Biochemist: What are we looking at? The target is a DUF721 domain-containing protein from Flavobacteriales, and the binder is an antibody Fv with a heavy chain (HC) and a light chain (LC).
Target sequence: MSKRNSNQTTLKEAIDRLLQAYKLKGKMQELDIVSSWEQIMGRTIAKRTKDLYIKDKVLVVKLDSSVLREELQMGKSKIIELINQHAGEEVVNEIILK
Starting Fv, VH then VL: VH: QVHLQQSGAELMKPGASVKISCKATGYSFNNQYMEWVKQRPGHGLEWLGEIHPALNIKHYNEKFKGKATFTTDTSSNTAYMQLSSLTSEDSAVYYCSRYYVKDEDYYWGQGTSVTVSS VL: DIVMTQATPSIPVTPGESVSISCRSNKSLLDKNGINDLYWFLQRPGQSPRLLIFRASNRASGVPDRFSGSGSGTAFTLRISRVEAADVGIYFCLQTLELPLTFGAGTKLELK

The two are predicted to dock like this:
Amino acid sequence: MSKRNSNQTTLKEAIDRLLQAYKLKGKMQELDIVSSWEQIMGRTIAKRTKDLYIKDKVLVVKLDSSVLREELQMGKSKIIELINQHAGEEVVNEIILK
Amino acid sequence: QVHLQQSGAELMKPGASVKISCKATGYSFNNQYMEWVKQRPGHGLEWLGEIHPALNIKHYNEKFKGKATFTTDTSSNTAYMQLSSLTSEDSAVYYCSRYYVKDEDYYWGQGTSVTVSS
Amino acid sequence: DIVMTQATPSIPVTPGESVSISCRSNKSLLDKNGINDLYWFLQRPGQSPRLLIFRASNRASGVPDRFSGSGSGTAFTLRISRVEAADVGIYFCLQTLELPLTFGAGTKLELK
């Protein structure tokens, strides 16, 4: 069946382009969340945040305050909701506090 | 358009408690900190602290911890500050305020005057 | 706590003059990103404070360009060119680098 490569290749190429465009959009939204961390969480938490990044929809937050880590741990689901509301779609589905 | 509407002036006796309200309109109340500030003649402006309505995270100026208590009612978009065990030192104008980093704006309520009779 | 000092409690001015208001901190207000966490407010008689300048040098929305902020680290200046009657009031600086947030004592601008 020599035909499979022509039609399946064309569909595969279209799907690949859509996936690449979606990945780029997702990366831009991740960068927007990181750059907007103070707006989302406020100055107090932002100033205590030593490092912040998103990988595979996991937000990693490094804090220099154990009290703030405990507070944020108890509110993880609400933090995820706030972040995704800011983004307008699901960008984060898990938080790791360090 | 952002607006912070505070409750009216209060005349109080020493030892009593008072609760000041701040109703927010024109922005997403649940997702932003509300701050509280005290203004007394001769003492300038003093930051009392802040509360995040959705997360219920509170940060108090240590000087006012135990004096001021912050709460919110997210169904009515209203922040509250309670002052306990009032003394003449608590006579002041109290403001609610909100900083919004995206627009780089501070919005302030009109202020609530609390007078504690000596 | 970070101490904010406005050494001049009052400045008398004539409309049309230029004036500078000073604010100093006992600790550098540069944050880890190189941004000065310093804000300027005006409180006109009988009114709530209004933001003029954020992050030391940026004018807030709707603030006339005759207001400008400068300085870095521990020393900051608010300059007002061509003072108008509406500029009368008390000018406060605020640091947001550390909790508790702290204000300067204020500098009152008065017409002669």

Structural biologist: Residues are numbered sequentially along each chain. All structures and outcomes here are computed, not measured, so whether any design really binds is unknown.

Biochemist: Where does the starting design sit?

Structural biologist: On helical surface plus the loop residue Gly42. The target offers a greasy patch (Met41, Ile79, Leu82), a basic stretch (Arg43, Lys47) and polar Gln39 and Thr44. In the model, HC Leu55 covers the greasy patch, HC Glu35 forms a salt bridge with Arg43, and LC Asp37 forms one with Lys47.

Biochemist: Trial 1 combines HC Y106D, LC K32W and LC R55A. HC Tyr106, in CDR-H3, hydrogen-bonds to target Arg43. LC Lys32, in CDR-L1, only grazes Ala46 and Thr49, while LC Arg55, in CDR-L2, forms a salt bridge with Glu38. What happens?

Structural biologist: The trio is inferior by the score, so the start remains the current lead. None of the three new side chains is placed reliably. Losing the Arg55–Glu38 charge pair may contribute, but the trial cannot divide the blame.

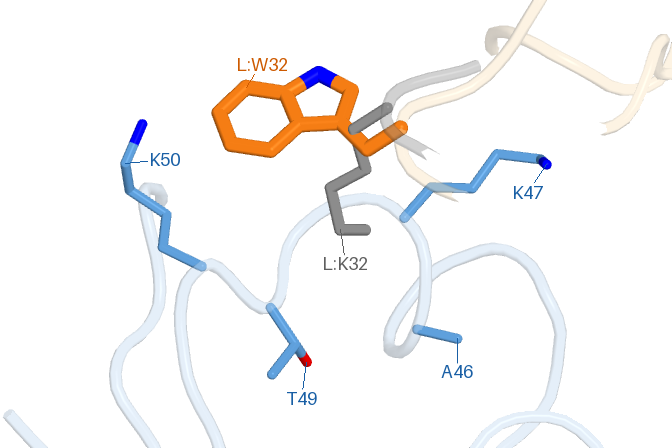
LC K32W from trial 1, laid onto the earlier design's pose, near target Ala46, Lys47, Thr49 and Lys50, with the old side chain gray, the new one orange and the target blue. Each close-up shows one of several predicted models, with close polar atoms joined by dashes; only those that persist from model to model count as bonds in the text.

Biochemist: Trial 2 is HC Y106T alone, replacing the tyrosine that hydrogen-bonds to Arg43 with a much smaller side chain that keeps a hydroxyl. Does it hold up?

Structural biologist: It comes out level with the current lead and is not carried forward. Thr106 has no lasting contact with the target, probably because it is too short to replace tyrosine's reach. The score hardly registers the loss.

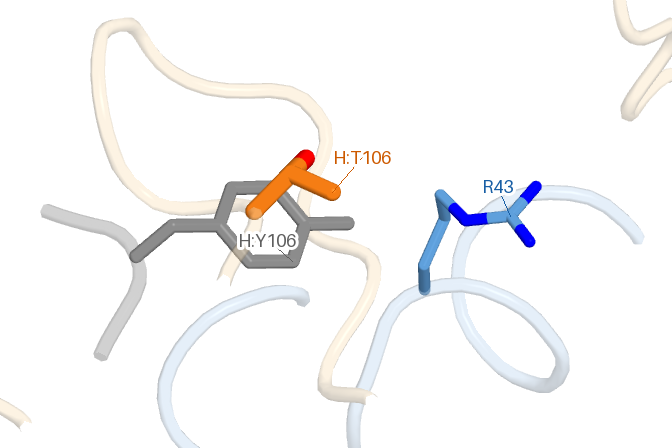
HC Y106T beside target Arg43.

Biochemist: Trial 3 is HC Y100F, also in CDR-H3. Tyr100 packs against target Gln39 and hydrogen-bonds to it; phenylalanine keeps the ring but drops the hydroxyl. How does that score?

Structural biologist: It is superior by the score and becomes the current lead. Phe100 itself settles on no target residue. Elsewhere, the HC His52 side chain gains a hydrogen bond to the backbone of Met41, while HC Tyr33 loses its packing on Gly42. The Gln39 bond was evidently dispensable, but the contacts do not fully explain the gain.

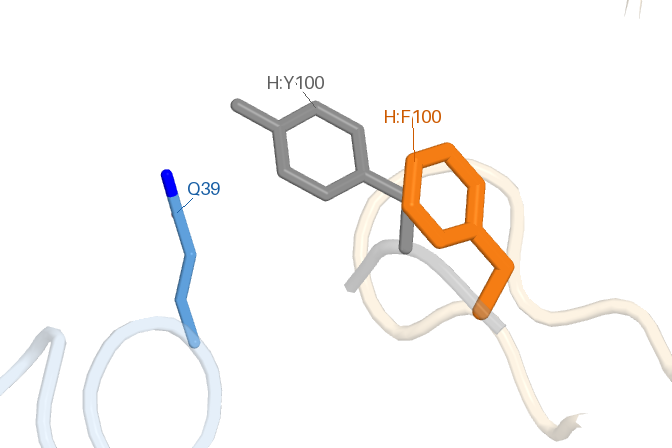
HC Y100F beside target Gln39.

Biochemist: Trial 4 is LC N33D in CDR-L1. Asn33 has no steady target contact, and the substitution adds a negative charge. Does the charge matter?

Structural biologist: Not measurably: the score is unchanged, and the current lead stays. Asp33 finds no steady partner either. A charge that meets nothing on the target would be expected to do little.

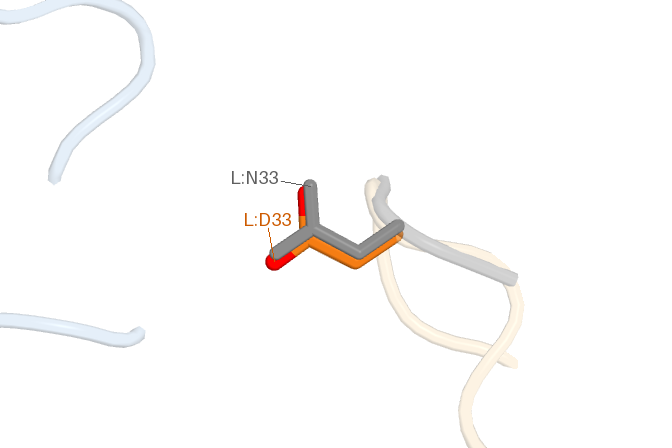
LC N33D, with no target residue close enough to be drawn.

Biochemist: Trial 5 is LC L99K in CDR-L3. Leu99 lies lightly against target Thr44 and Arg48, and lysine is longer and positively charged. Which way does it go?

Structural biologist: A predicted loss, so the substitution is dropped. Lys99 keeps only a faint touch on Thr44. The likely problem is charge, since this side of the target already carries Arg43, Lys47 and Arg48.

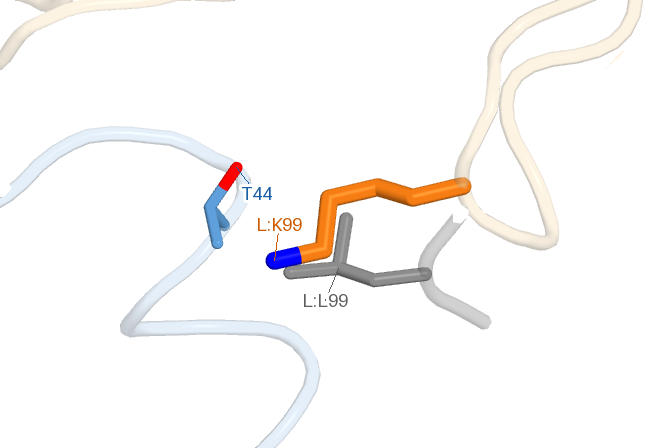
LC L99K beside target Thr44.

Biochemist: Trial 6 is LC T96I, also in CDR-L3. Thr96 packs on target Arg43, and isoleucine is bulkier and greasier. Is more surface useful here?

Structural biologist: The result is a tie, and the current lead stands. Ile96 packs on both Arg43 and Lys47, and HC Ala54 gains packing on Lys78, but HC Tyr99 loses its packing on Arg43. The added contact may simply be offset by that loss.

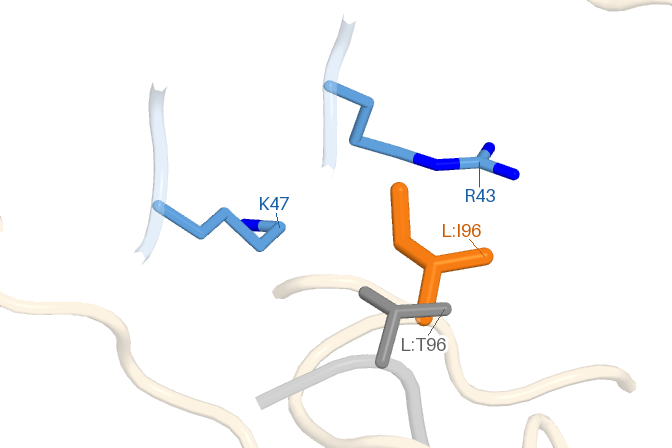
LC T96I beside target Arg43 and Lys47.

Biochemist: Trial 7 is HC L55N in CDR-H2. Leu55 packs on target Lys78 and Ile79, and asparagine is polar and slightly shorter at the greasy end. What does the score say?

Structural biologist: Far inferior, a large predicted loss, and the current lead is kept. Asn55 has no dependable placement in the model. Polarity is the probable cause: an amide is a poor match for a patch that includes Met41, Ile79 and Leu82.

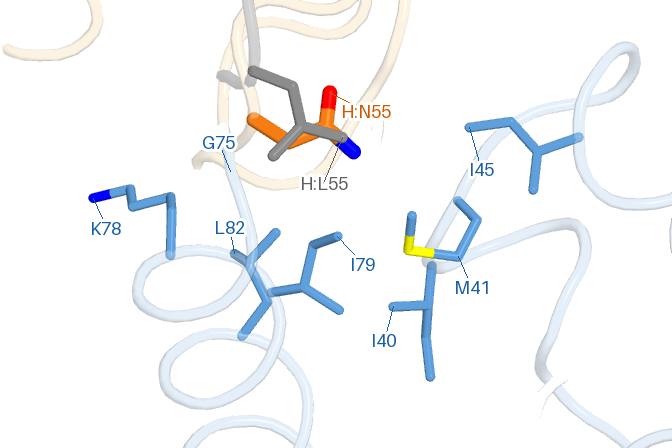
HC L55N among target Ile40, Met41, Ile45, Gly75, Lys78, Ile79 and Leu82.

Biochemist: Trial 8 is LC L97Y in CDR-L3. Leu97 contributes its backbone, which hydrogen-bonds to target Arg48. Does a large aromatic side chain improve on that?

Structural biologist: No difference worth counting, so the lead does not change. Tyr97 only grazes Lys47, and the backbone bond to Arg48 is gone. HC Tyr99 also loses its packing on Arg43, and LC Lys32 its bond to the backbone of Thr49. Why the score stays level despite these losses is not clear from the contacts.

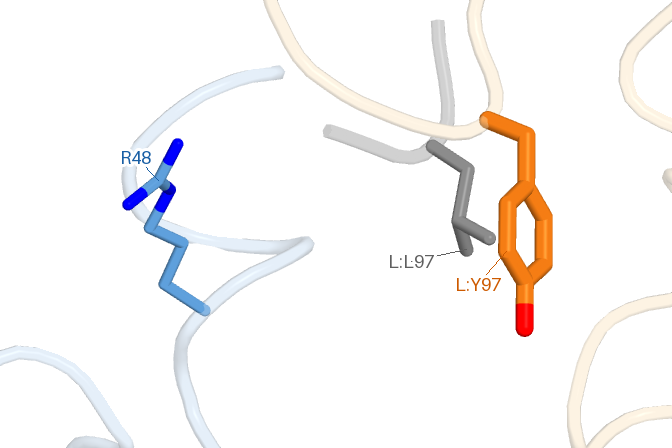
LC L97Y beside target Arg48.

Biochemist: Trial 9 is LC D37N in CDR-L1. Asp37 forms a salt bridge with target Lys47, and asparagine has a similar shape without the charge. Is the salt bridge needed?

Structural biologist: The score barely notices, and the current lead remains. Asn37 has no steady contact, as might be expected once the charge is gone. The heavy chain shifts its contacts, with Glu50 bonding to the backbone of Thr44 and His52 switching from the backbone of Met41 to that of Ile40, which may compensate.

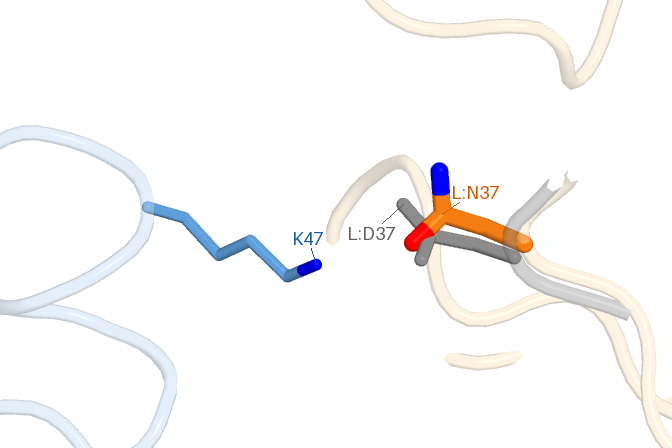
LC D37N beside target Lys47, with the old binder laid onto the new pose.

Biochemist: Trial 10 returns to HC Tyr106, which in the current lead both hydrogen-bonds to and packs on target Arg43. The substitution is Y106L: greasy, with no hydroxyl and no ring. How does it fare?

Structural biologist: It is inferior by the score and is discarded. Leu106 makes no steady contact with the target. An aliphatic side chain cannot hydrogen-bond to Arg43, which probably counts against it.

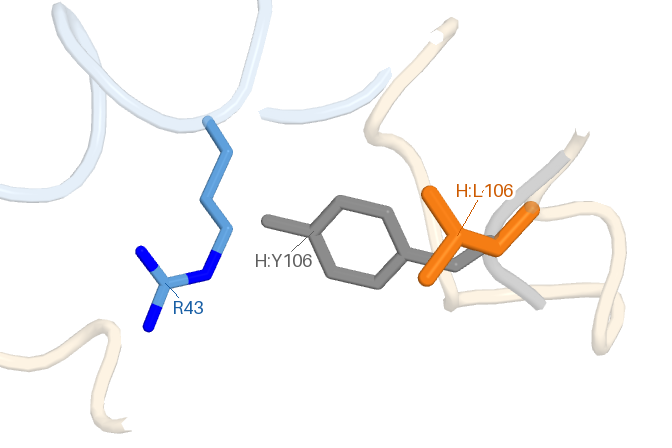
HC Y106L beside target Arg43.

Biochemist: Trial 11 is HC Y106D by itself, giving up the same bond and packing but placing a negative charge near positive Arg43. Does the charge pay off?

Structural biologist: No. The predicted loss is large, and the current lead holds. Asp106 cannot be placed with any certainty, so the hoped-for charge pair never appears. Simple charge matching would suggest otherwise, and the contacts do not explain why the drop is so steep.

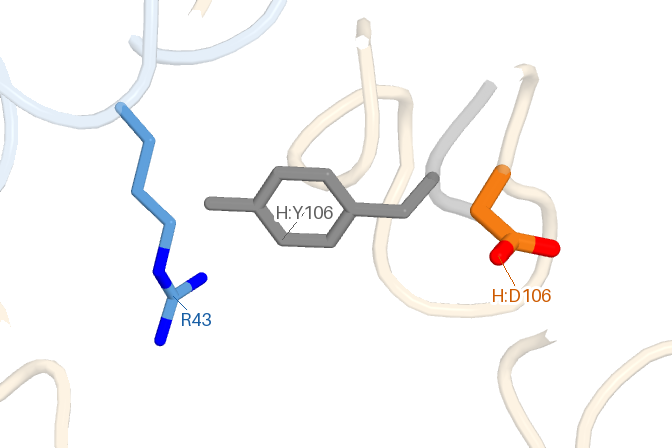
HC Y106D beside target Arg43.

Biochemist: Trial 12 is HC Q32G in CDR-H1. Gln32 only skims target Glu38, Gln39, Gly42 and Arg43, and glycine removes the side chain altogether. What follows?

Structural biologist: A large predicted gain: the design is far superior and becomes the current lead. Gly32 now forms a backbone-to-backbone hydrogen bond with Ile40. Beside it, HC Asn31 packs on Ile40 and HC Tyr33 on Gly42, while His52 moves its bond from the backbone of Met41 to that of Ile40. The likely reason is size, as losing the side chain may let the loop come closer.

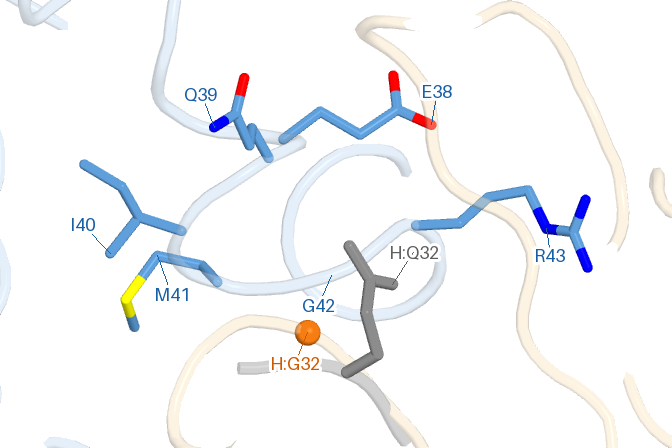
HC Q32G among target Glu38, Gln39, Ile40, Met41, Gly42 and Arg43.

Biochemist: Trial 13 is HC A54G in CDR-H2. Ala54 packs on target Lys78 and Leu82, and the substitution trims away its methyl group. Better or worse?

Structural biologist: Superior by the score, so it is carried forward. Gly54 itself merely brushes Lys78 and Leu82. Its neighbors do more: Leu55 adds packing on Leu82, His59 hydrogen-bonds to Glu71, and His52 regains the backbone of Met41. The smaller residue may give them room to settle.

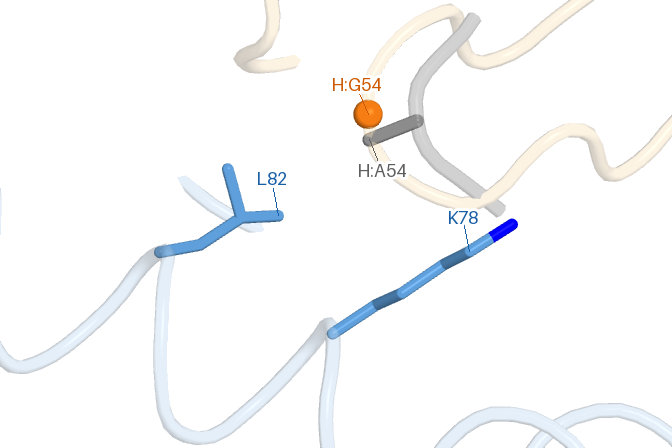
HC A54G beside target Lys78 and Leu82.

Biochemist: Trial 14 combines HC S28N, Y33F and K102E. Ser28, in CDR-H1, has no steady contact. Tyr33, also in CDR-H1, packs on target Gly42, Thr44 and Ile45. Lys102, in CDR-H3, packs on Gln39. What does the set do?

Structural biologist: It gives a predicted gain, and all three enter the current lead. Yet the listed contacts do not change: Asn28 still has none, Phe33 covers the same three residues, and Glu102 still packs on Gln39. The contacts therefore do not explain the gain, and no single substitution can claim it.

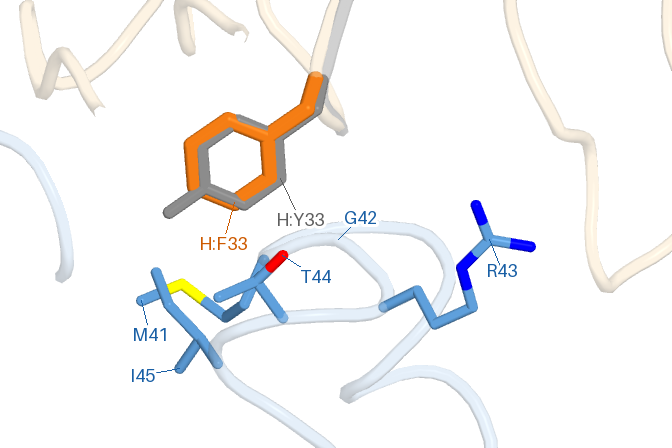
HC Y33F from trial 14 among target Met41, Gly42, Arg43, Thr44 and Ile45.

Biochemist: Trial 15 is LC D31W in CDR-L1. Asp31 forms a salt bridge with target Lys47, and tryptophan trades charge for a broad aromatic surface. Is that a fair trade?

Structural biologist: Apparently an even one: the score is flat, and Asp31 stays in the lead. Trp31 packs on Lys47 and Arg48, but LC Lys32 loses its bond to the backbone of Lys47. Aromatic packing on the long basic side chains probably makes up for the lost salt bridge.

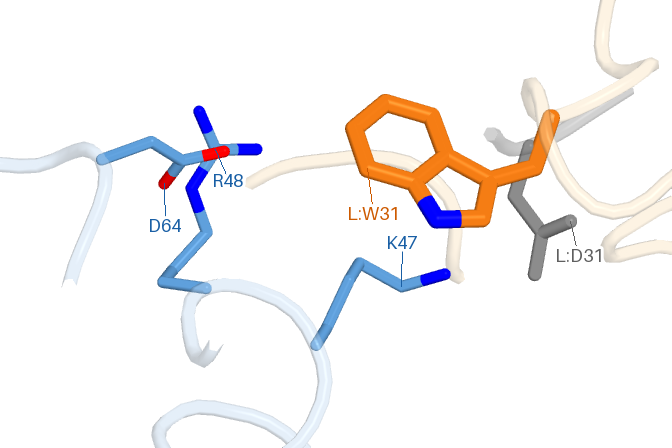
LC D31W beside target Lys47, Arg48 and Asp64.

Biochemist: Trial 16 is HC V101Q in CDR-H3. Val101 packs on target Glu38 and Gln39, and glutamine is longer and polar. Does the position care?

Structural biologist: Hardly; the two designs are on a par, and valine stays. Gln101 still packs on Glu38 but no longer on Gln39. With polar neighbors on the target, either kind of side chain seems acceptable.

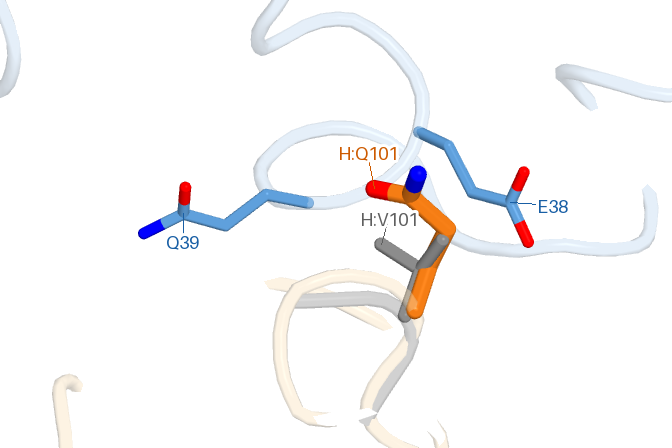
HC V101Q beside target Glu38 and Gln39.

Biochemist: Trial 17 is HC Y106N. Tyr106 still hydrogen-bonds to and packs on target Arg43, while asparagine is small, polar and uncharged. Where does it land?

Structural biologist: Even with the current lead, which is retained. Asn106 makes no steady contact, and the salt bridge between HC Glu35 and Arg43 disappears too. Those losses would suggest a lower score, so the contacts leave the tie unexplained.

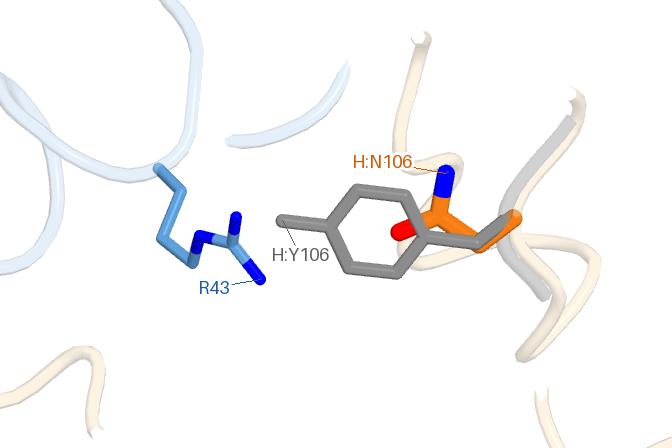
HC Y106N beside target Arg43.

Biochemist: Which design finishes best?

Structural biologist: The one from trial 14, carrying HC Y100F, Q32G, A54G and S28N/Y33F/K102E. It is far superior to the start by the score, and its interface is modelled with confidence.
Final Fv, VH then VL: VH: QVHLQQSGAELMKPGASVKISCKATGYNFNNGFMEWVKQRPGHGLEWLGEIHPGLNIKHYNEKFKGKATFTTDTSSNTAYMQLSSLTSEDSAVYYCSRYFVEDEDYYWGQGTSVTVSS VL: DIVMTQATPSIPVTPGESVSISCRSNKSLLDKNGINDLYWFLQRPGQSPRLLIFRASNRASGVPDRFSGSGSGTAFTLRISRVEAADVGIYFCLQTLELPLTFGAGTKLELK

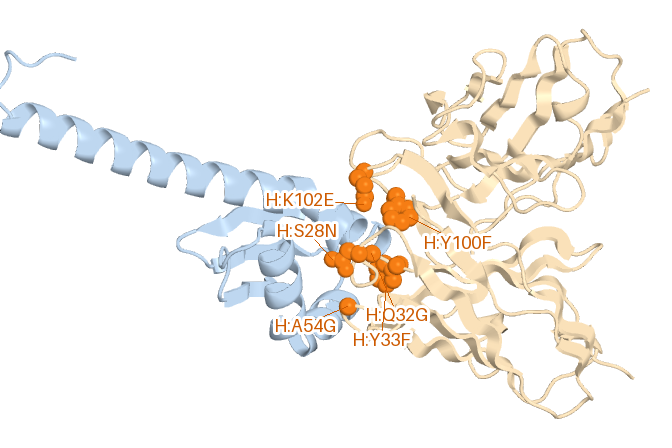
The whole final complex, with the target pale blue, the binder pale orange, and side chains that differ from the start as orange spheres.

Biochemist: So what does this target want from a binder?

Structural biologist: The predictions favor a heavy chain that fits closely around target residues 40 to 44 and the greasy patch. HC position 55 should stay greasy: leucine packs on Met41, Lys78, Ile79 and Leu82, and asparagine there is costly. Positions 32 and 54 favor glycine over the larger residues they started with.

Biochemist: And HC position 106?

Structural biologist: Tyrosine, which reaches Arg43, is never beaten. Threonine and asparagine tie with it, leucine is inferior, and aspartate alone is far inferior, so a nearby positive charge does not guarantee that an acid will help. At position 100, phenylalanine is preferred to tyrosine. Phe33 and Glu102 arrived together with Asn28, so their separate value is unknown.

Biochemist: What about the light chain?

Structural biologist: It faces the basic side of the target. Asp31 and Asp37 both pair with Lys47, yet each can be replaced singly without a clear change; losing both is untested. Avoid lysine at position 99, where leucine does better. Positions 33, 96 and 97 tolerated the one change each received, as did HC 101. HC Glu35, Glu50 and His52 make polar contacts with Arg43, Thr44 and the backbone of Ile40 and Met41; they were never varied, so keeping them is the cautious choice, not a tested rule.